# A helical minibinder against Acidiferrobacter YceD

The target was the large ribosomal RNA subunit accumulation protein YceD from Acidiferrobacter, possibly a single domain of it.

Target sequence: MESGFLPRSVDPERAADQGLVFVAPLDAAPLTRLRQLAAGDAGRISSRLAFLRDEQGRAVMEGHAEASLPLLCQRCAAVFRFELHADWRRIFVRSEADEQDLAEKGVDVCYHDGPLNVADVVEEELVLALPMAPRHPEGCESILRPAAGTHPFAGLAGLLKRDRRDNRN

Starting binder: GRESEDIRRILEREYEQFVKLFLARADIIRKRNRKGGFSKDAKRREKEYEEFFLEFFGVFQELFMKIAEEEEEERRRR

In silico complex, binder last:
């Protein structure tokens, strides 16, 4: 069953029993963690959350989110729009002991006793998907390696050369 | 000079953004490891994270060294 809105909260057990699928945008403005990491407004986040049962009867969430975020390029220090997307899968268990056992086996699971905050889930997965050193896809040059005379930071290289000339008195 | 100050401000801004992102990701990973024990994906993400941090820090360290050299030469002339 598909819904055209994101609920504020969802019970993963009940949603999995009903096979619920939510496909809707999420406003990024109230997402404080994500907003503080961006170099400007993030706008709207495209989100899909699907709930189902696995073969062992456990509740599973399969999620996808996309956002266009302004980020600072690590190479050239200019702001650019980065196309961010995250895909995740969480298995919900009813006890911390089961969660710990599955985690030790390398299964990504979550003990959760109550409804999920949907916006928090989406925000966390997007923060985890952010590149630690964002860069333009291609065509930008490092502020530390000026190309011969044509780099956007050629002014920085010229400033350093000018300072060296002043120091040669 | 003013040129060195402009470069320093750019580097400080980039460093602050990197630290914010590092701490935000580390906080999420730490909370998941505490709640659900230990995940292979969390270990791999943490390792990739350390590798990116070292690369990024290396870029900033090199540029800061250039600025420090300029400022040291200015002081010697006084």
């Amino acid at each position: 069953m598909e819904s055209g809105f994101l609920p504020r909260s969802v019970d993963p057990e009940r949603a999995a029993d009903q096979g619920l699928v939510f496909v809707a945008p999420l406003d990024a403005a109230p997402l404080t963690r994500l907003r503080q990491l961006a170099a400007g407004d993030a706008g709207r986040i495209s989100s899909r959350l699907a709930f189902l049962r696995d073969e062992q009867g456990r509740a599973v969430m399969e999620g996808h989110a996309e956002a266009s975020l302004p980020l600072l390029c690590q190479r050239c220090a200019a702001v650019f729009r980065f196309e961010l997307h995250a895909d995740w899968r969480r298995i919900f268990v009813r006890s911390e002991a089961d969660e710990q056992d599955l985690a030790e086996k390398g299964v990504d699971v979550c003990y959760h006793d109550g409804p999920l905050n949907v916006a928090d889930v989406v925000e966390e997965e997007l923060v985890l998907a952010l590149p630690m050193a964002p860069r333009h896809p291609e065509g930008c040059e490092s502020i530390l390696r000026p190309a011969a005379g044509t780099h956007p930071f050629a002014g920085l290289a010229g400033l350093l050369k000018r300072d060296r000339r002043d120091n040669r008195n | 000079g003013r040129e060195s100050e402009d470069i320093r401000r750019i580097l400080e801004r980039e460093y602050e953004q990197f630290v914010k992102l590092f701490l935000a990701r580390a906080d999420i990973i730490r909370k998941r490891n505490r709640k659900g024990g230990f995940s292979k994906d969390a270990k791999r993400r943490e390792k990739e994270y350390e590798e990116f941090f070292l690369e990024f820090f290396g870029v900033f360290q090199e540029l800061f060294m250039k600025i420090a050299e300029e400022e040291e030469e200015e002081r010697r002339r006084r």

The starting design had 78 residues, forming two helices joined by a loop. Helix 1 supplied most of the interface. Its R13, E14 and Q17 lay against target L72, and its F18, L21, F22 and R25 gathered around target M132. Further along, binder I28 and I29 covered target L128, and binder R32 formed salt bridges with target E124 and E125. From helix 2, F52 reached target M132, F56 met target Q74, and V59 and L63 rested on target L144.

All structures were computed, and each mutation's effect was inferred from the modelled interface, not measured. In each round, a script mutated the best design so far, called the parent. Mutated positions always belong to the binder.

## The outer ends of the helices

Round 1 introduced E3→Q near the beginning of helix 1, where the glutamate had no lasting contact with the target. The ranking hardly moved, and the parent stayed. The binder shifted, but the glutamine found no partner either, so the charge here probably mattered little.

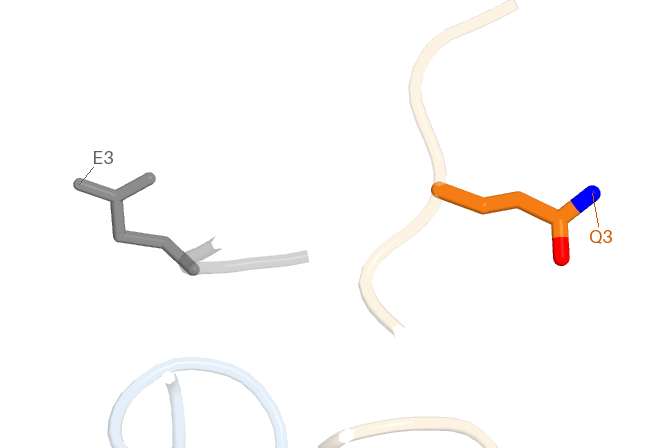
E3→Q, with the old binder laid onto the new pose and no target residue near enough to draw; close-ups show old side chains in gray, new ones in orange and target residues in blue. The close-ups each come from a single predicted structure, whose polar contacts are dashed; the discussion ignores those that don't recur across predictions.

Round 2 replaced the same free glutamate with an aromatic residue, E3→Y. This was predicted to be harmless but no improvement, and was not kept. The tyrosine reached target L159, while binder E14 lost target A77. A contact this peripheral apparently added little.

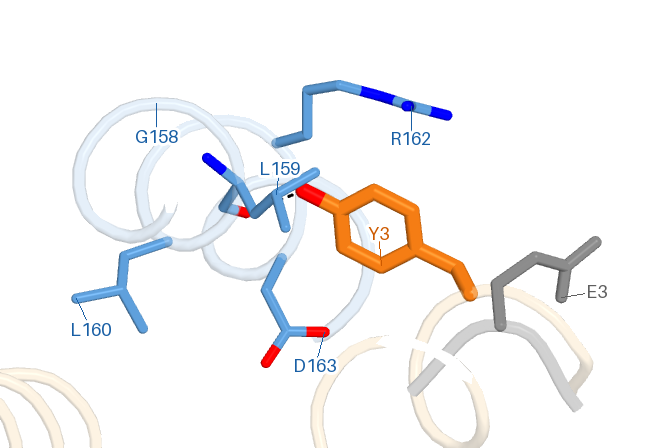
E3→Y beside target L159, L160 and their neighbours.

In round 3, E73→Q altered a residue late in helix 2 that also stood clear of the target. The design ranked level with the parent, which was retained. Q73 remained unengaged, consistent with a position outside the interface.

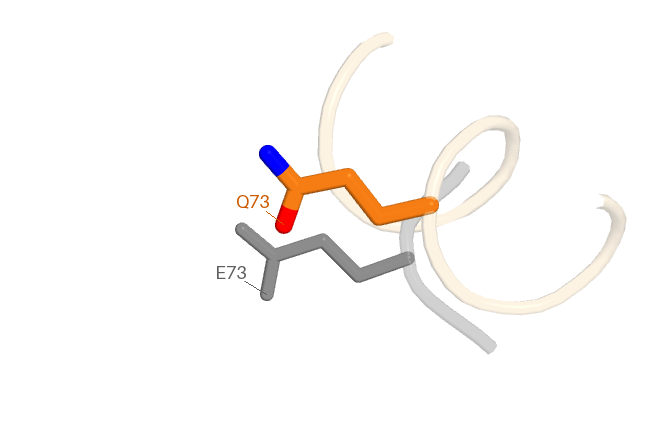
E73→Q, with the old binder laid onto the new pose and no target residue close enough to show.

## The face of helix 1

Round 4 tested Q17→D. The glutamine had lain against target L72 and hydrogen-bonded to the backbone of target L37. The ranking was essentially unchanged, so the parent stood. The shorter aspartate, which cannot ordinarily donate a hydrogen bond, lost that bond and only grazed target L72. Those contacts seemed dispensable in this design.

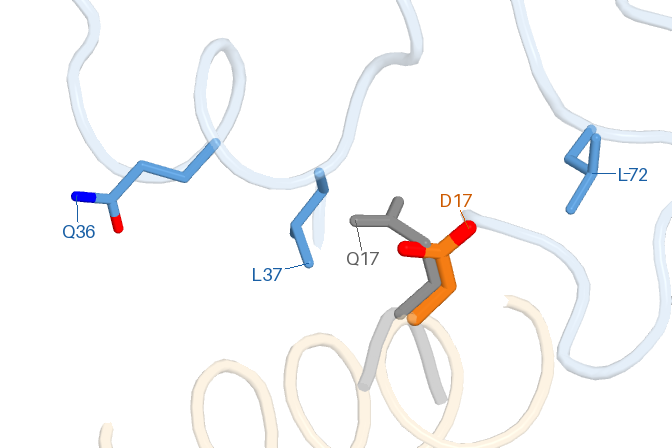
Q17→D with target Q36, L37 and L72.

Round 5 combined Q17→L + F22→M + R25→Y + I28→E. Besides Q17's contacts with target L37 and L72, this involved F22 on target M132, R25 on target V127, L128, M132 and the L130 backbone, and I28 on target E124, V127 and L128. The variant ranked far worse and was discarded. It could not be placed reliably on the target, so its contacts were unknown. A glutamate beside acidic target E124 and two nonpolar side chains was a plausible liability, but no mutation could be singled out.

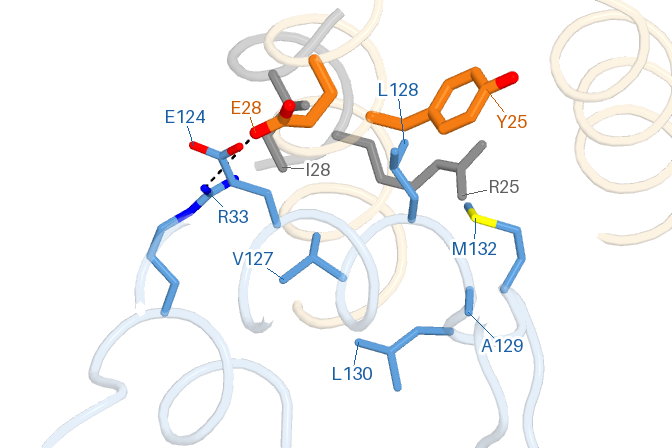
I28→E and R25→Y near target E124, V127, L128, L130 and M132.

Round 6 brought L21→A + R32→G + R45→E + Y49→H. L21 had touched target L37, L130 and M132, and R32 had paired with target E124 and E125 while sitting near the like charge of target R90. R45 and Y49, in helix 2, had been unengaged. The set was predicted to be neutral and was not adopted. A21 kept only target M132, which H49 also reached and E45 brushed. G32 lost the salt bridges, but binder R34 formed one with target E125 as the binder moved, perhaps compensating.

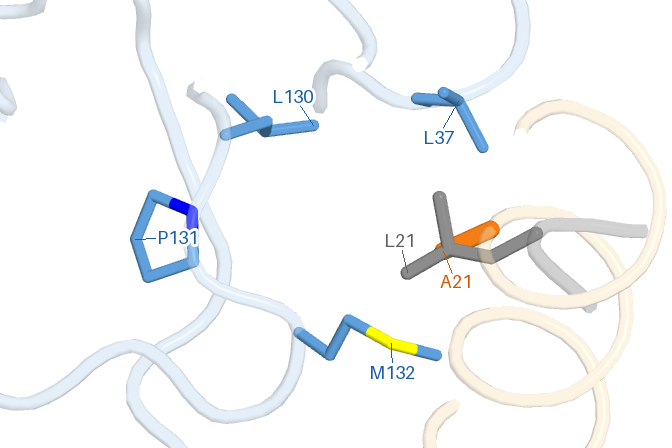
L21→A among target L37, L130, P131 and M132.

In round 7, R13→V replaced an arginine that leaned on target L72 and hydrogen-bonded to the backbone of target A77. It ranked neither better nor worse, leaving the parent in place. Valine kept the L72 contact without the hydrogen bond, suggesting that nonpolar contact was enough here.

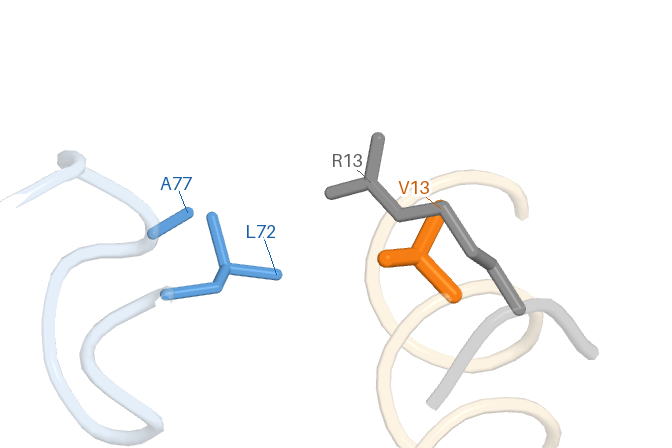
R13→V next to target L72 and A77.

## The loop and the adjoining helix

Round 8 made the loop mutation G37→E, at a glycine that just skimmed target A103. The design ranked better and became the parent. E37 itself had no persistent partner, so its contacts did not explain the gain. The binder resettled, bringing its I7 onto target L144 and its R45 to the backbone of target L128, while its R25 lost the bond to target L130. Replacing a flexible glycine may have changed the loop's preferred shape.

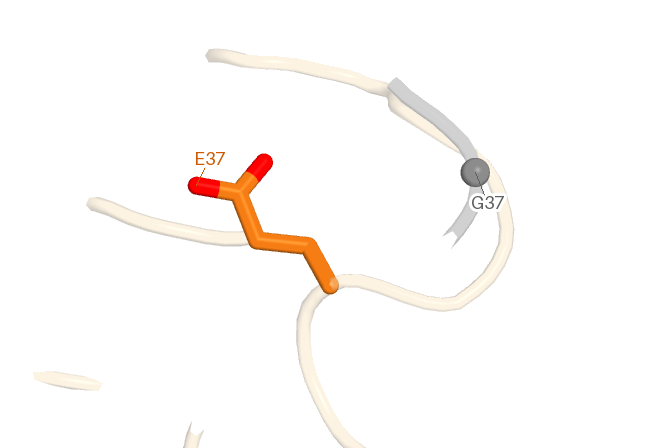
G37→E, with the old binder laid onto the new pose and no target residue within drawing range.

Round 9 tried R25→K + I28→A + E46→G + E55→D. In this parent, R25 touched target L128 and bonded to its backbone, and I28 covered target E124, V127 and L128. In helix 2, E46 was free and E55 paired with target R135. The combination was predicted to be harmful and was dropped. K25 bonded to the backbone of target V127, L128 and L130, but A28 lost target V127 and D55 lost the salt bridge. Those losses, or a helix-weakening glycine at 46, could have been responsible.

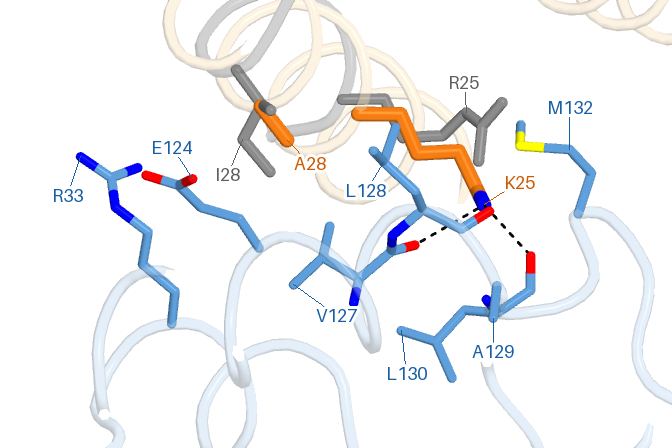
R25→K and I28→A beside target E124, V127, L128, L130 and M132.

Round 10 applied E14→L + A24→F + K31→R + K35→R along helix 1. E14 had rested on target Q74, and A24 had scarcely reached target L37 and V127. K31 had been near the like charge of target R33, and K35 had no partner. This design ranked better, and all four mutations were carried forward.

L14 settled among target L72, Q74 and A77, with a backbone hydrogen bond to Q74. F24 spread across target R33, Q36 and L37. R31 remained near target R33 but gained a salt bridge to target E124, while R35 brushed target E99 and Y111. Binder D27 also paired with target R33. Added nonpolar contact and better charge pairing probably helped, though the credit could not be divided.

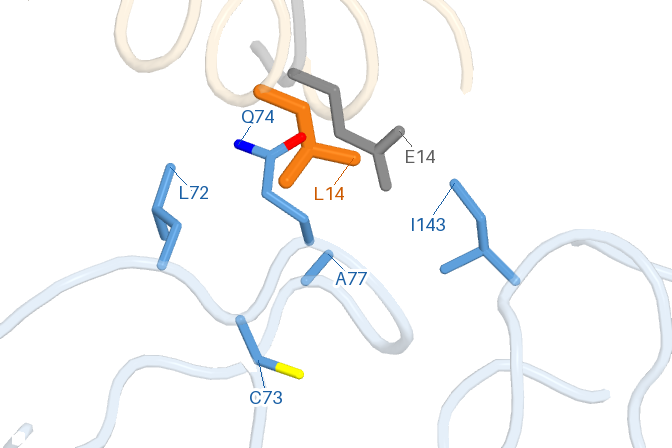
E14→L with target L72, C73, Q74, A77 and I143.

Round 11 consisted of I28→L + E37→P + E69→S + E70→D. I28 still covered target E124, V127 and L128, and E37 now lay against target V109 and C110. In helix 2, E69 paired with target R164, and E70 lightly touched target L159 and R164. The variant ranked worse and was set aside. L28 kept the isoleucine's partners, whereas P37, S69 and D70 held no contacts. The lost loop contact and salt bridge were the likelier causes, and proline may also have bent the loop unfavorably.

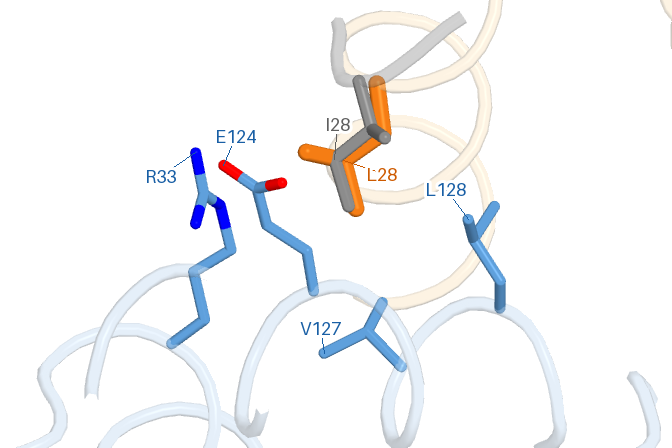
I28→L against target R33, E124, V127 and L128.

In round 12, the mutations were I7→L + F24→L + R25→K + I29→Y. I7 had grazed target L156 and L159, F24 had covered target R33, Q36 and L37, and both R25 and I29 had touched target L128. The prediction showed no real change, and the parent was kept. L7 brushed target I143, L24 lost target L37, and Y29 stayed on target L128. K25 reached target V127, L128 and M132 and bonded to the L128 and L130 backbone. Its tolerance here suggested that lysine alone did not account for round 9.

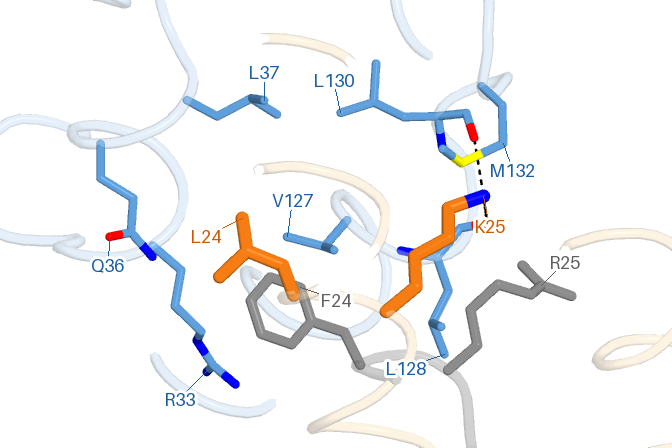
R25→K and F24→L near target R33, Q36, L37, V127, L128, L130 and M132.

## Helix 2 and the early turns of helix 1

Round 13 made I67→L in helix 2, where the isoleucine had no regular contact with the target. The mutation was predicted to be helpful and passed into the parent. Leucine only just reached target F153, and in the loop binder S39 moved from target A103 to V107. So slight a contact hardly explained the result. Leucine favors helices more than isoleucine does and may have steadied helix 2.

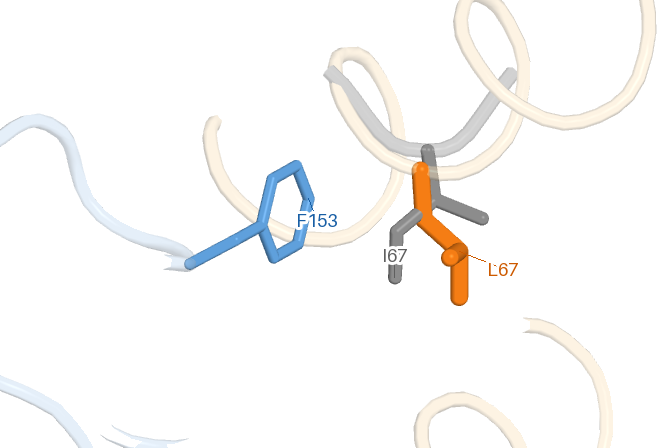
I67→L near target F153.

Round 14 combined I7→L + R31→K + R35→K + L63→A. By now I7 lay on target L156 and L160, and L63 on target L144 and F153. R31 paired with target E124, while R35 rested on target Y111 and paired with target D113. The design ranked worse, so the parent remained. L7 moved to target F153, A63 lost contact, and neither lysine kept its salt bridge. Binder E37 also lost a salt bridge to target R90. Weaker charge pairing and reduced nonpolar contact could both have contributed.

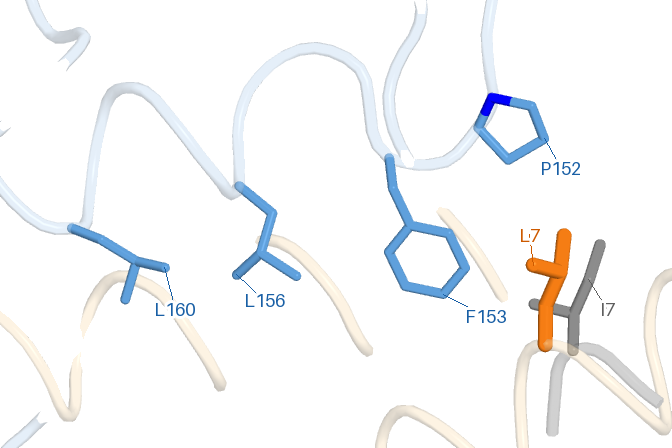
I7→L among target P152, F153, L156 and L160.

Round 15 tested F56→L, at a helix 2 phenylalanine then resting on target A133. The ranking held steady, and the mutation was not taken up. Leucine touched neighbouring target M132 instead, suggesting that an aromatic ring was not required.

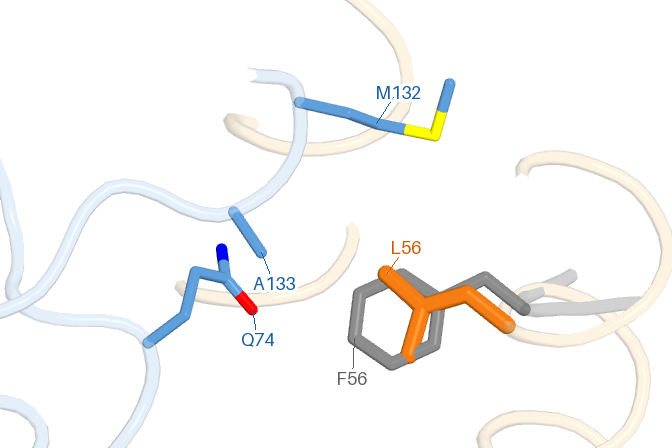
F56→L with target Q74, M132 and A133.

Round 16 introduced L14→Y + Y49→H + L63→E + K66→E. L14 had sat among target L72, Q74 and A77, and Y49 on target M132. L63 and K66 had both touched target F153, with L63 also on target L144. The set ranked far worse and was rejected. Y14 gained target C73 and hydrogen bonds to the target backbone, but the binder shifted, H49 only skimmed target M132, and neither glutamate touched the target. Carboxylates facing a nonpolar patch were a likely cause, although the bulkier tyrosine could also have displaced the binder.

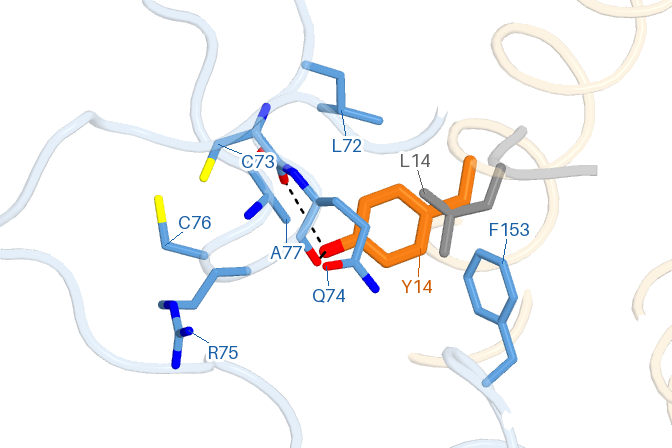
L14→Y beside target L72, C73, Q74, A77 and F153.

In round 17, R13→H replaced the arginine lying against target L72. This was predicted to be harmful and was not kept. Histidine made only glancing contact with L72, and the distant binder E37 lost its salt bridge to target R90 and its hydrogen bonds to target V109 and Y111. Since valine had preserved the L72 contact and been tolerated in an earlier parent, poorer packing seemed a likelier cause than lost charge. The local contacts did not explain the changes in the loop.

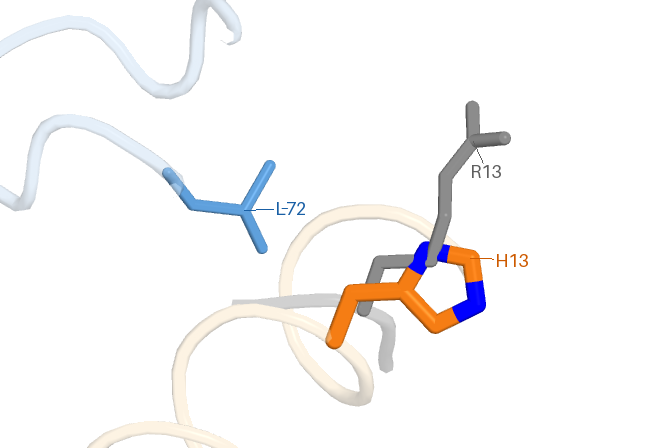
R13→H next to target L72.

## The whole interface

The best design came from round 13 and carried E14→L + A24→F + K31→R + K35→R + G37→E + I67→L. It ranked far better than the start, with a confidently predicted interface.

Final binder: GRESEDIRRILERLYEQFVKLFLFRADIIRRRNRRGEFSKDAKRREKEYEEFFLEFFGVFQELFMKLAEEEEEERRRR

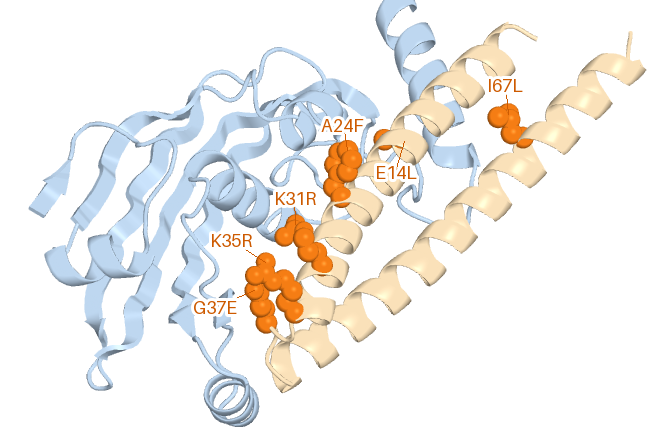
The final complex, with the target in pale blue, the binder in pale orange and side chains that differ from the start as orange spheres.

## What the target favors

The predictions favored a largely nonpolar binder face. Binder F18, L21, Y49, F52 and F53 surrounded target M132, and binder I28 and I29 covered target L128. On the binder, leucine suited position 14 beside target L72, and phenylalanine or leucine suited position 24 beside target R33 and Q36. Binder I7, I10, L11 and L63 met the patch formed by target L144, F153, L156 and L160, with leucine preferred over isoleucine at nearby binder position 67.

Around the loop, the models favored complementary charges. Binder arginines at 31, 32 and 35 paired with target E124, E125 and D113, while binder D27 and E37 paired with target R33 and R90. Arginine or lysine at binder position 25 could bond to the backbone around target L128.

The predictions argued most directly against histidine at binder position 13 and glycine at 37. Evidence from combined mutations also discouraged small or acidic residues at 28 and 63, glutamate at 66, proline at 37, and lysines at 31 and 35. Changes at the outlying positions 3 and 73 brought no predicted benefit.